Nanobody changes against a halobacterial ArsR family regulator

The nanobody covers a mixed surface on an ArsR family transcriptional regulator from Halobacteria: a patch of leucines and a tyrosine, short stretches of strand, and an acidic, proline-rich tail. Nothing here is measured; all structures and binding outcomes are computed.

Target: MSTTEPDAELDGDSKTDDRGDGGDEWDRESGLSELPPSAKLVYKVLEYEAPLTQEGIAAESRLCSRTVRYALGKLEEQDLISSRACLEDARQSKYQLVDPETP

Starting nanobody: EVQLLESGGGLVQPGGSLRLSCAASGRTSRIKLAGWFRQAPGKGREFVATIMVFGGRTYYGDSVKGRFTISRDNSKNTAYLQMNSLRAEDTAVYYCAAAESARITLGIPGNWNYWGQGTQVTVSS

Co-folded model of the target and the binder:
């Protein structure tokens, strides 16, 4: 397993609108195109399944633990996720997407 | 350093529709939220809608849920507000707003970093 994501971005050419895998449509709409593929996957997992521990993220994403930590680091750099101690086990953190407070 | 320009306001009959646009320019890479407020005569600024720039999650004020839809196009740095089933009570100046943090309370105008000049929407027979 590599700690660096290979080619997280599509090569520029004449077919930009149809480039990427089948999941890139949401990526264009969400503005996540600059993130490595593992971070995009973890973001999507958290969007639907949060809150999750790192172990939960690994299970849902099928990524190894090192890749999950890398992805969480990238998401944290962009201020896209937050964490808090797990009530059931304070040695673990649960992760979720950053959300504003509604009125 | 970030400039917001609204467009699409105008006069419309009750039950009609309008689409507002907010184009952002300048140092937009740090914007986390784009949104809309409105101010009716004699009232304060009321939160209408917001969209997270990343992830596309949306939030609406209670008075517009189900009638208004916010969307965005990050490649154009533009947010849109589709307003359907308009009523006289929707008459207001609509302001585009942007925030550099998503860790804010949406309904507090002072939490938003940048504001447009406003566009008038008038719903009248």

Numbering is sequential along each chain, with no antibody scheme. Residues belong to the binder unless marked as the target's.

1. K32→D and R103→K. In CDR1, K32 hydrogen-bonds to the backbone of target Q78. In CDR3, R103 salt-bridges target D79 and contacts target I81 and V98. Predicted engagement falls far below that of the start, which is kept. No reliable pose emerges, but adding a carboxylate near an acidic surface may be costly.

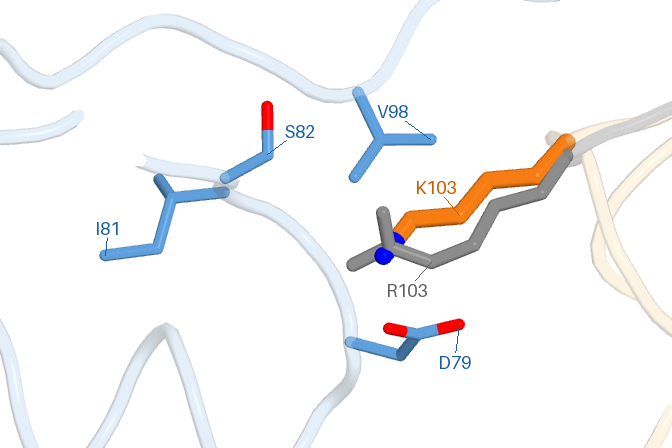
R103→K overlaid on the earlier pose, with the old side chain gray, the new orange, and target D79, I81 and V98 blue. Dashes in these pictures mark polar contacts in a single prediction; the discussion ignores those that don't recur across predictions.

2. F54→E and I104→R. In CDR2, F54 rests against target G31, L32 and L80, while I104 pairs its backbone with that of target E101. This mutant is predicted to be a far poorer binder. Its placement is uncertain; a charge among leucines is a plausible cause.

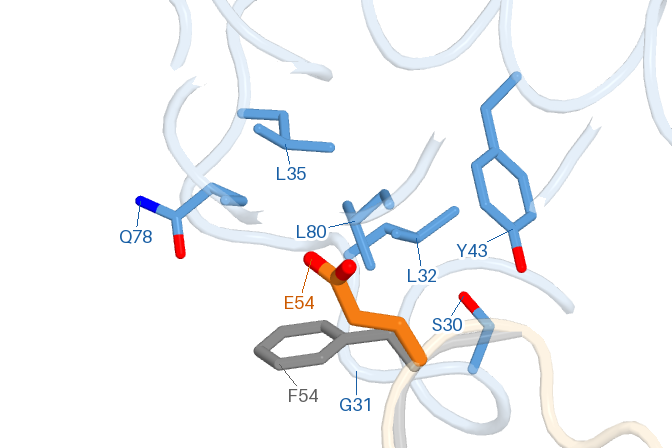
F54→E overlaid on the earlier pose, near target G31, L32, Y43 and L80.

3. R103→Q and L106→V. R103 pairs with target D79, and L106 lies against target P100 and T102 in the tail. Given these changes, the nanobody is expected to bind worse. There is no dependable pose, though glutamine lacks the charge for the salt bridge.

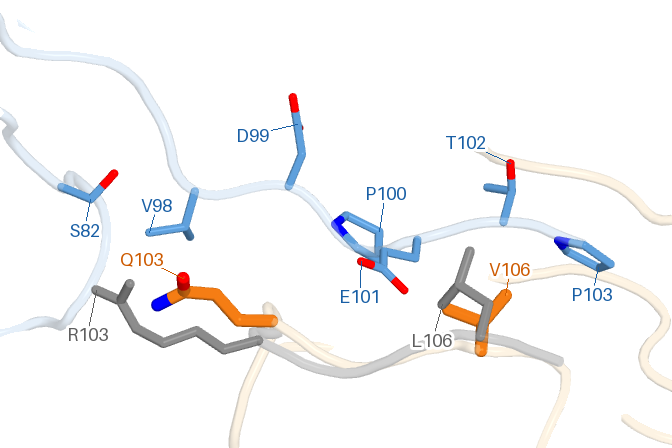
L106→V and R103→Q beside target S82 and V98 through P103.

4. G55→H and T105→G. G55 shares a backbone hydrogen bond with target S30, and T105 hydrogen-bonds to target E101. Modelled engagement drops sharply, leaving the pose unresolved. Histidine may crowd the CDR2 turn, while glycine removes a hydroxyl and may loosen CDR3.

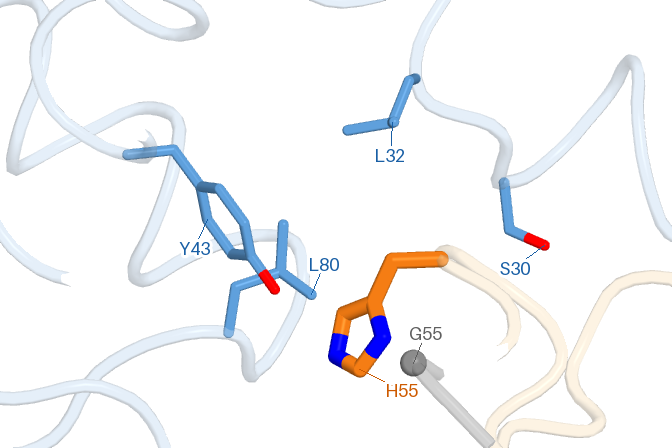
G55→H near target S30, L32, Y43 and L80.

5. M52→Y and V53→Y. In CDR2, M52 grazes target V98 through P100, and V53 grazes target S30 and G31. The prediction is a much poorer binder, with no clear docking position. Two added rings may be more than this space holds.

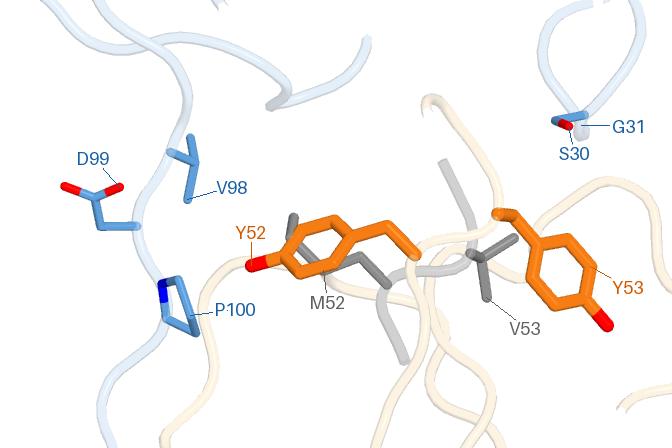
M52→Y and V53→Y near target S30, G31 and V98 through P100.

6. G56→T and R103→Y. G56 brushes target S30, and R103 supplies the salt bridge to target D79. With this pair, the nanobody is expected to bind far worse. The contacts cannot be trusted, but the lost charge or a strained CDR2 turn could be responsible.

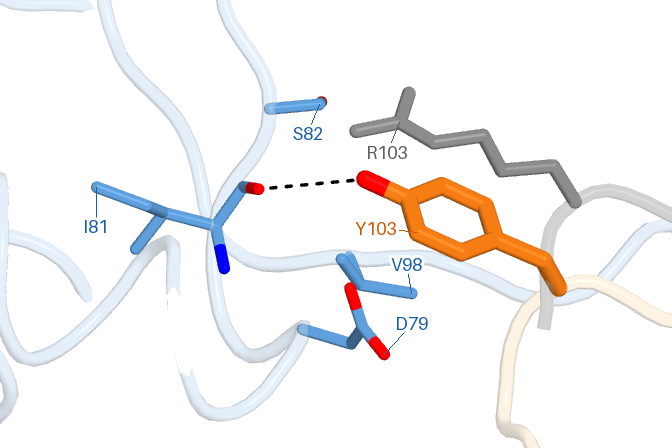
R103→Y beside target D79, I81, S82 and V98.

7. R30→S and F54→L. R30 in CDR1 has no consistent contact. F54 covers target G31, L32 and L80, and its backbone bonds to target Y43. Predicted engagement improves, making this the best design so far. S30 stays free, and L54 keeps the packing without the hydrogen bond. Leucine may fit the patch more easily, though neither change is tested alone.

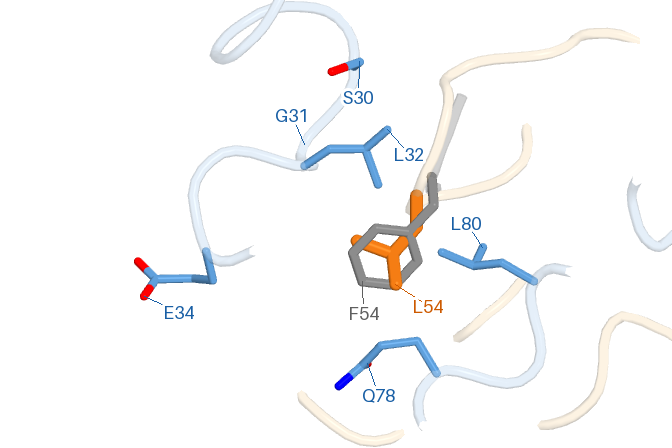
F54→L against target G31, L32 and L80.

8. V53→I and L106→I. V53 skims target S30 and G31, while L106 lies along target P100 through T102 and forms a backbone bond with target E101. The mutant is computed to be a far poorer binder than mutant 7. No convincing pose remains. Both changes preserve hydrophobicity, which suggests that shape matters at one or both sites.

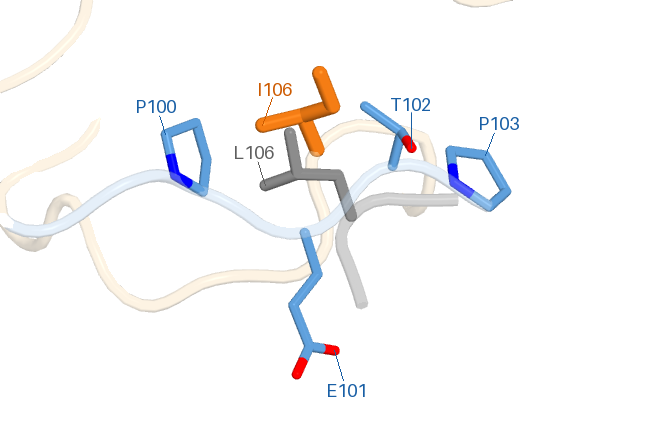
L106→I beside target P100 through P103.

9. L54→I and A102→V. L54 meets target G31, L32 and L80, and A102 in CDR3 just reaches target V98 through P100. Given both changes, the nanobody is predicted to bind worse. V102 gains packing there, but the pose moves, I54 leaves target G31, and K32, R57 and N74 lose hydrogen bonds to the target backbone. These losses may outweigh the gain.

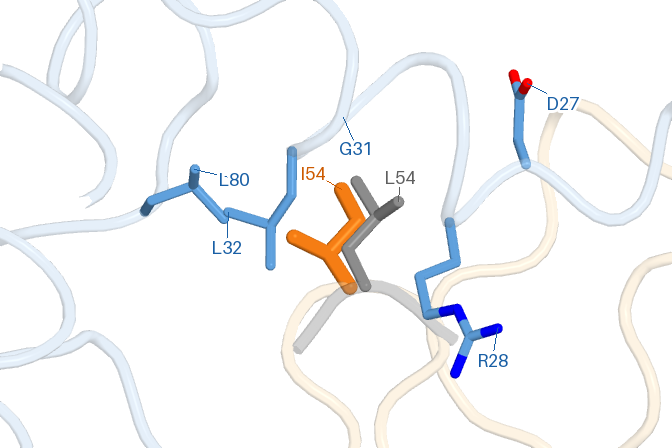
L54→I near target G31, L32 and L80, with the old binder overlaid on the new pose.

10. M52→H and T105→S. M52 lightly contacts target V98 and P100, and T105 bonds to target E101. Computed engagement is reduced. S105 keeps its bond, while H52 bonds to the backbone of target Q78 in a shifted pose. L54 loses target L32 and L80, a possible source of the decline.

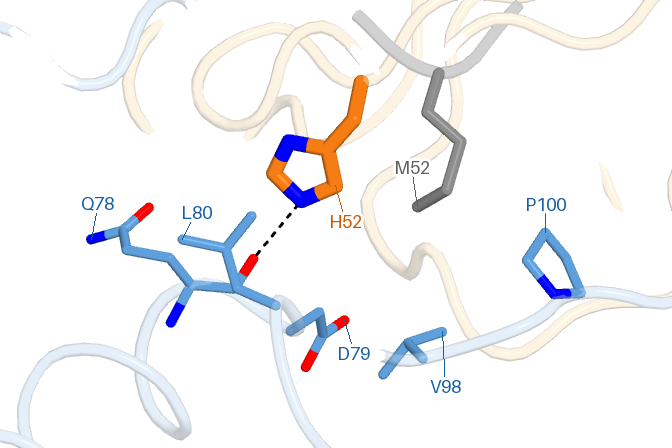
M52→H among target Q78, L80, V98 and P100.

11. Y59→K and G107→M. Y59 in CDR2 hydrogen-bonds to target D99 and leans on target P100, while G107 brushes target P103. The prediction is a far poorer binder with no settled pose. Lysine may not replace the ring's packing, or methionine may crowd the tail.

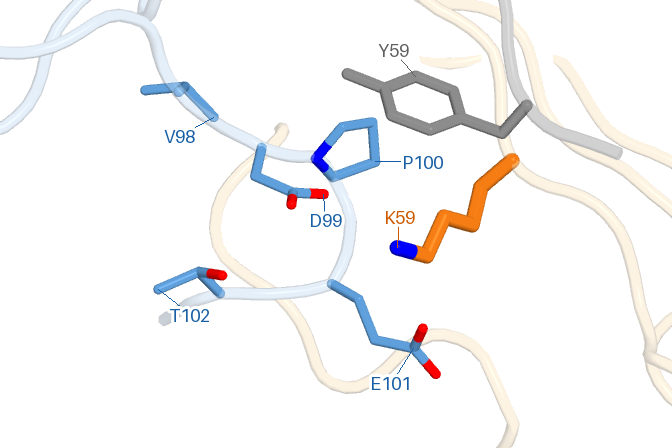
Y59→K beside target V98 through T102.

12. K32→S and R57→W. K32 bonds to the backbone of target Q78. R57 in CDR2 now salt-bridges target D99, touches target L97, and hydrogen-bonds to target Y43 and V98. So changed, the nanobody is expected to bind much worse. Its position is unclear, but removing two positive charges probably suits this acidic target badly.

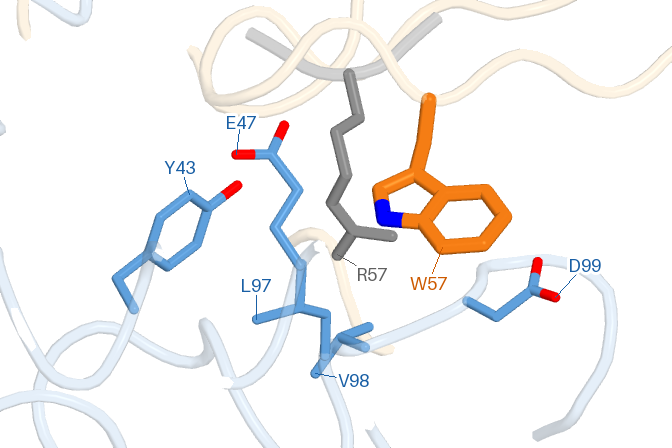
R57→W among target Y43, E47, L97 and D99.

13. G55→F and R57→T. G55 pairs with the backbone of target S30, and R57 links target Y43, V98 and D99. Predicted engagement falls steeply, without a credible pose. Threonine is probably too short for that network, and phenylalanine may not fit the turn.

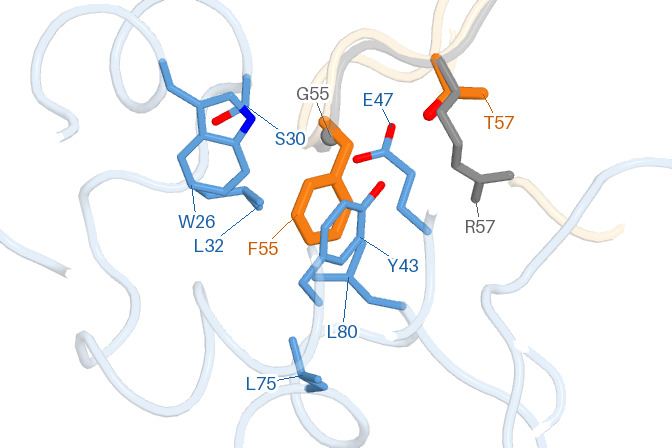
G55→F and R57→T overlaid on the earlier pose, near target S30, L32, Y43 and E47.

14. R57→K and R103→K. The arginines pair with target D99 and D79, respectively. This mutant is modelled as a poorer binder. Both salt bridges survive, and K103 adds one to target E76, but I104 and T105 lose their hydrogen bonds to target E101. K57 also lacks arginine's other contacts, so charge alone appears insufficient.

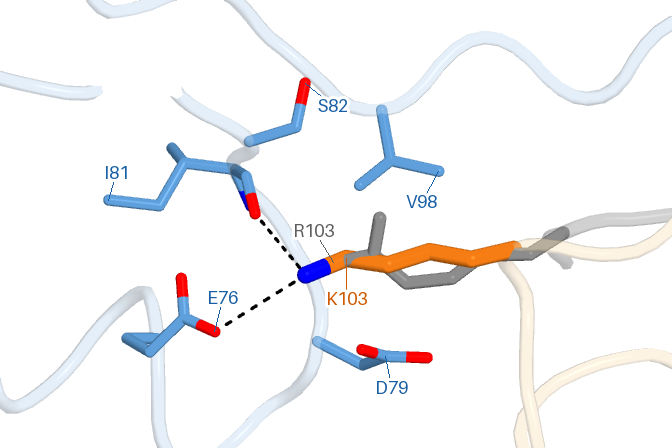
R103→K beside target E76, D79, I81 and V98.

15. L54→F and L106→V. L54 sits on target G31, L32 and L80, and L106 follows target P100 through T102. With these changes, binding is predicted to weaken. F54 additionally reaches target L35 and Y43, V106 keeps most tail contacts, and framework F47 loses target P103. The contacts do not clearly explain the result.

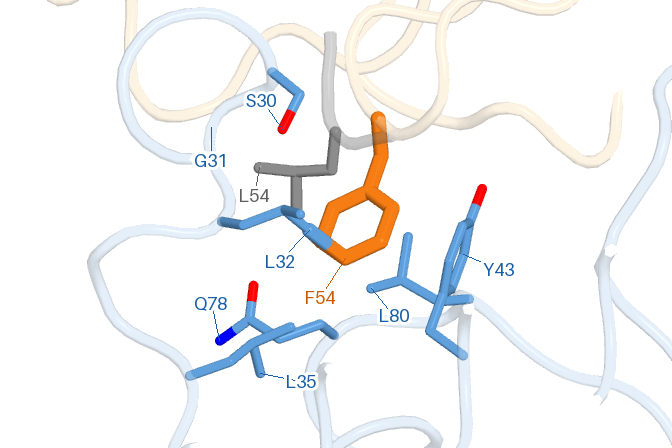
L54→F among target G31, L32, L35, Y43 and L80.

16. S30→R and A102→L. Binder S30 has no lasting contact, and A102 only skims target V98 through P100. Modelled engagement improves on mutant 7, and both changes are carried forward. The restored R30 grazes target E29 through G31, while L102 settles against target L80 and V98. The pose shifts, with K32, L33 and V53 gaining packing, K32 and G55 losing hydrogen bonds, and L54 leaving target L32. Leucine plausibly fills a hydrophobic gap.

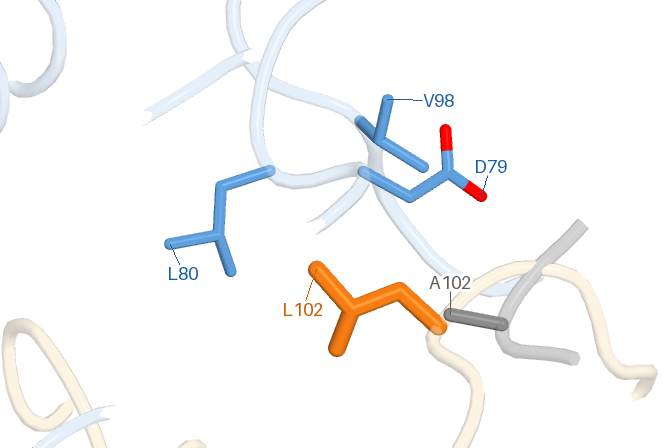
A102→L beside target D79, L80 and V98.

17. I31→A and M52→F. I31 in CDR1 brushes target L32, and M52 lies loosely by target Y43, V98 and D99. The mutant is predicted to be a better binder and becomes the best design so far. A31 remains marginal. F52 meets target P100 as L33 and Y59 ease off it, and L106 regains target T102. An aromatic ring against proline may explain the gain, though I31→A could contribute.

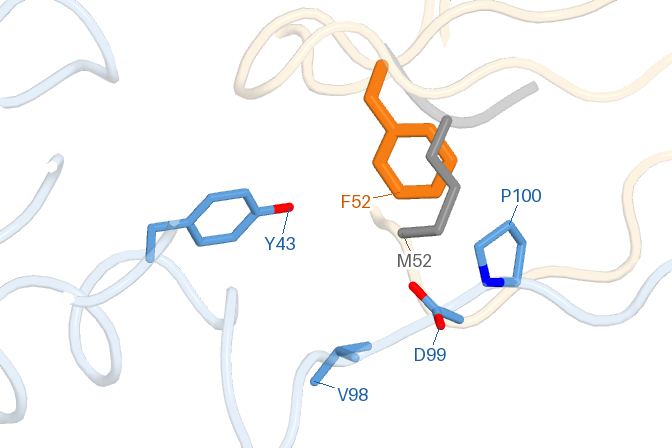
M52→F near target Y43, V98, D99 and P100.

18. L33→D and R57→Q. L33 in CDR1 grazes target P100, and R57 now salt-bridges target E47 and D99 while bonding to target Y43. Given this pair, the nanobody is expected to bind far worse. No firm pose results; losing a positive charge and adding a negative one probably disfavors the acidic surface.

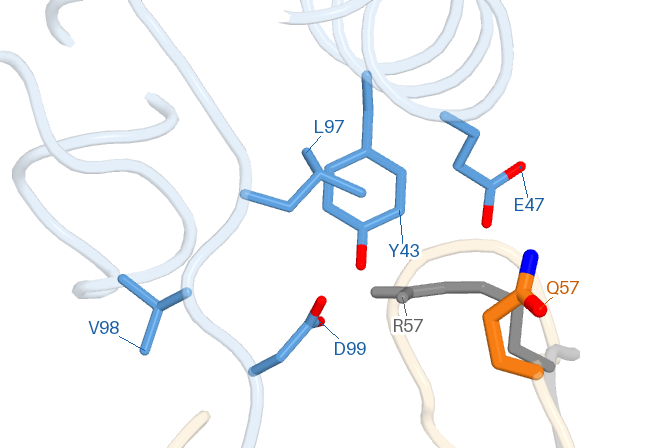
R57→Q overlaid on the earlier pose, near target Y43, E47 and D99.

The best design overall is mutant 17, which differs from the start by I31→A, M52→F, F54→L and A102→L. It is predicted to bind far better than the start, with a confidently modelled interface.

Final nanobody: EVQLLESGGGLVQPGGSLRLSCAASGRTSRAKLAGWFRQAPGKGREFVATIFVLGGRTYYGDSVKGRFTISRDNSKNTAYLQMNSLRAEDTAVYYCAAAESLRITLGIPGNWNYWGQGTQVTVSS

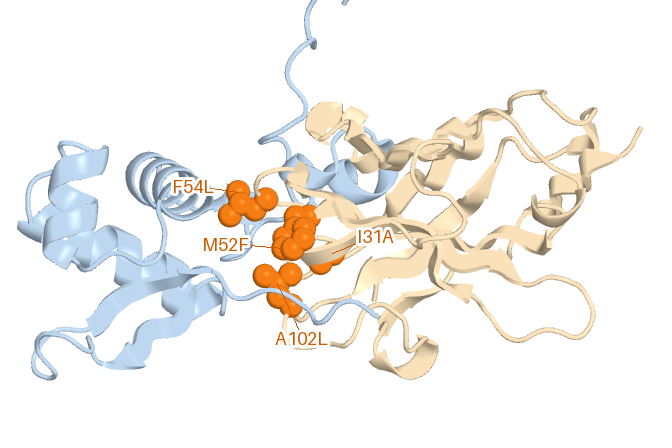
The final complex, with the target pale blue, the binder pale orange, and side chains that differ from the start as orange spheres.

The predictions favor a binder that meets this target's acidic groups with arginine: R57 for target E47, D99 and Y43, and R103 for target D79. They also favor keeping CDR3 along the tail, where the backbones of I104 and L106 and the hydroxyl of T105 bond to target E101, and L106 covers target P100 and T102. K32 supports the interface at target Q78, and Y59 at target T102.

Between these polar anchors, the predictions favor well-fitted hydrophobic side chains: phenylalanine at 52 against target P100, valine at 53 against target L32, leucine at 54 (ending against target Y43), and leucine at 102 against target L80 and V98.

They disfavor acidic residues at 32, 33 or 54, replacing the arginines even with lysine, enlarging the glycines at 55, 56 or 107, and β-branched residues at 106. Since changes always come in pairs, each preference at a single position remains an inference.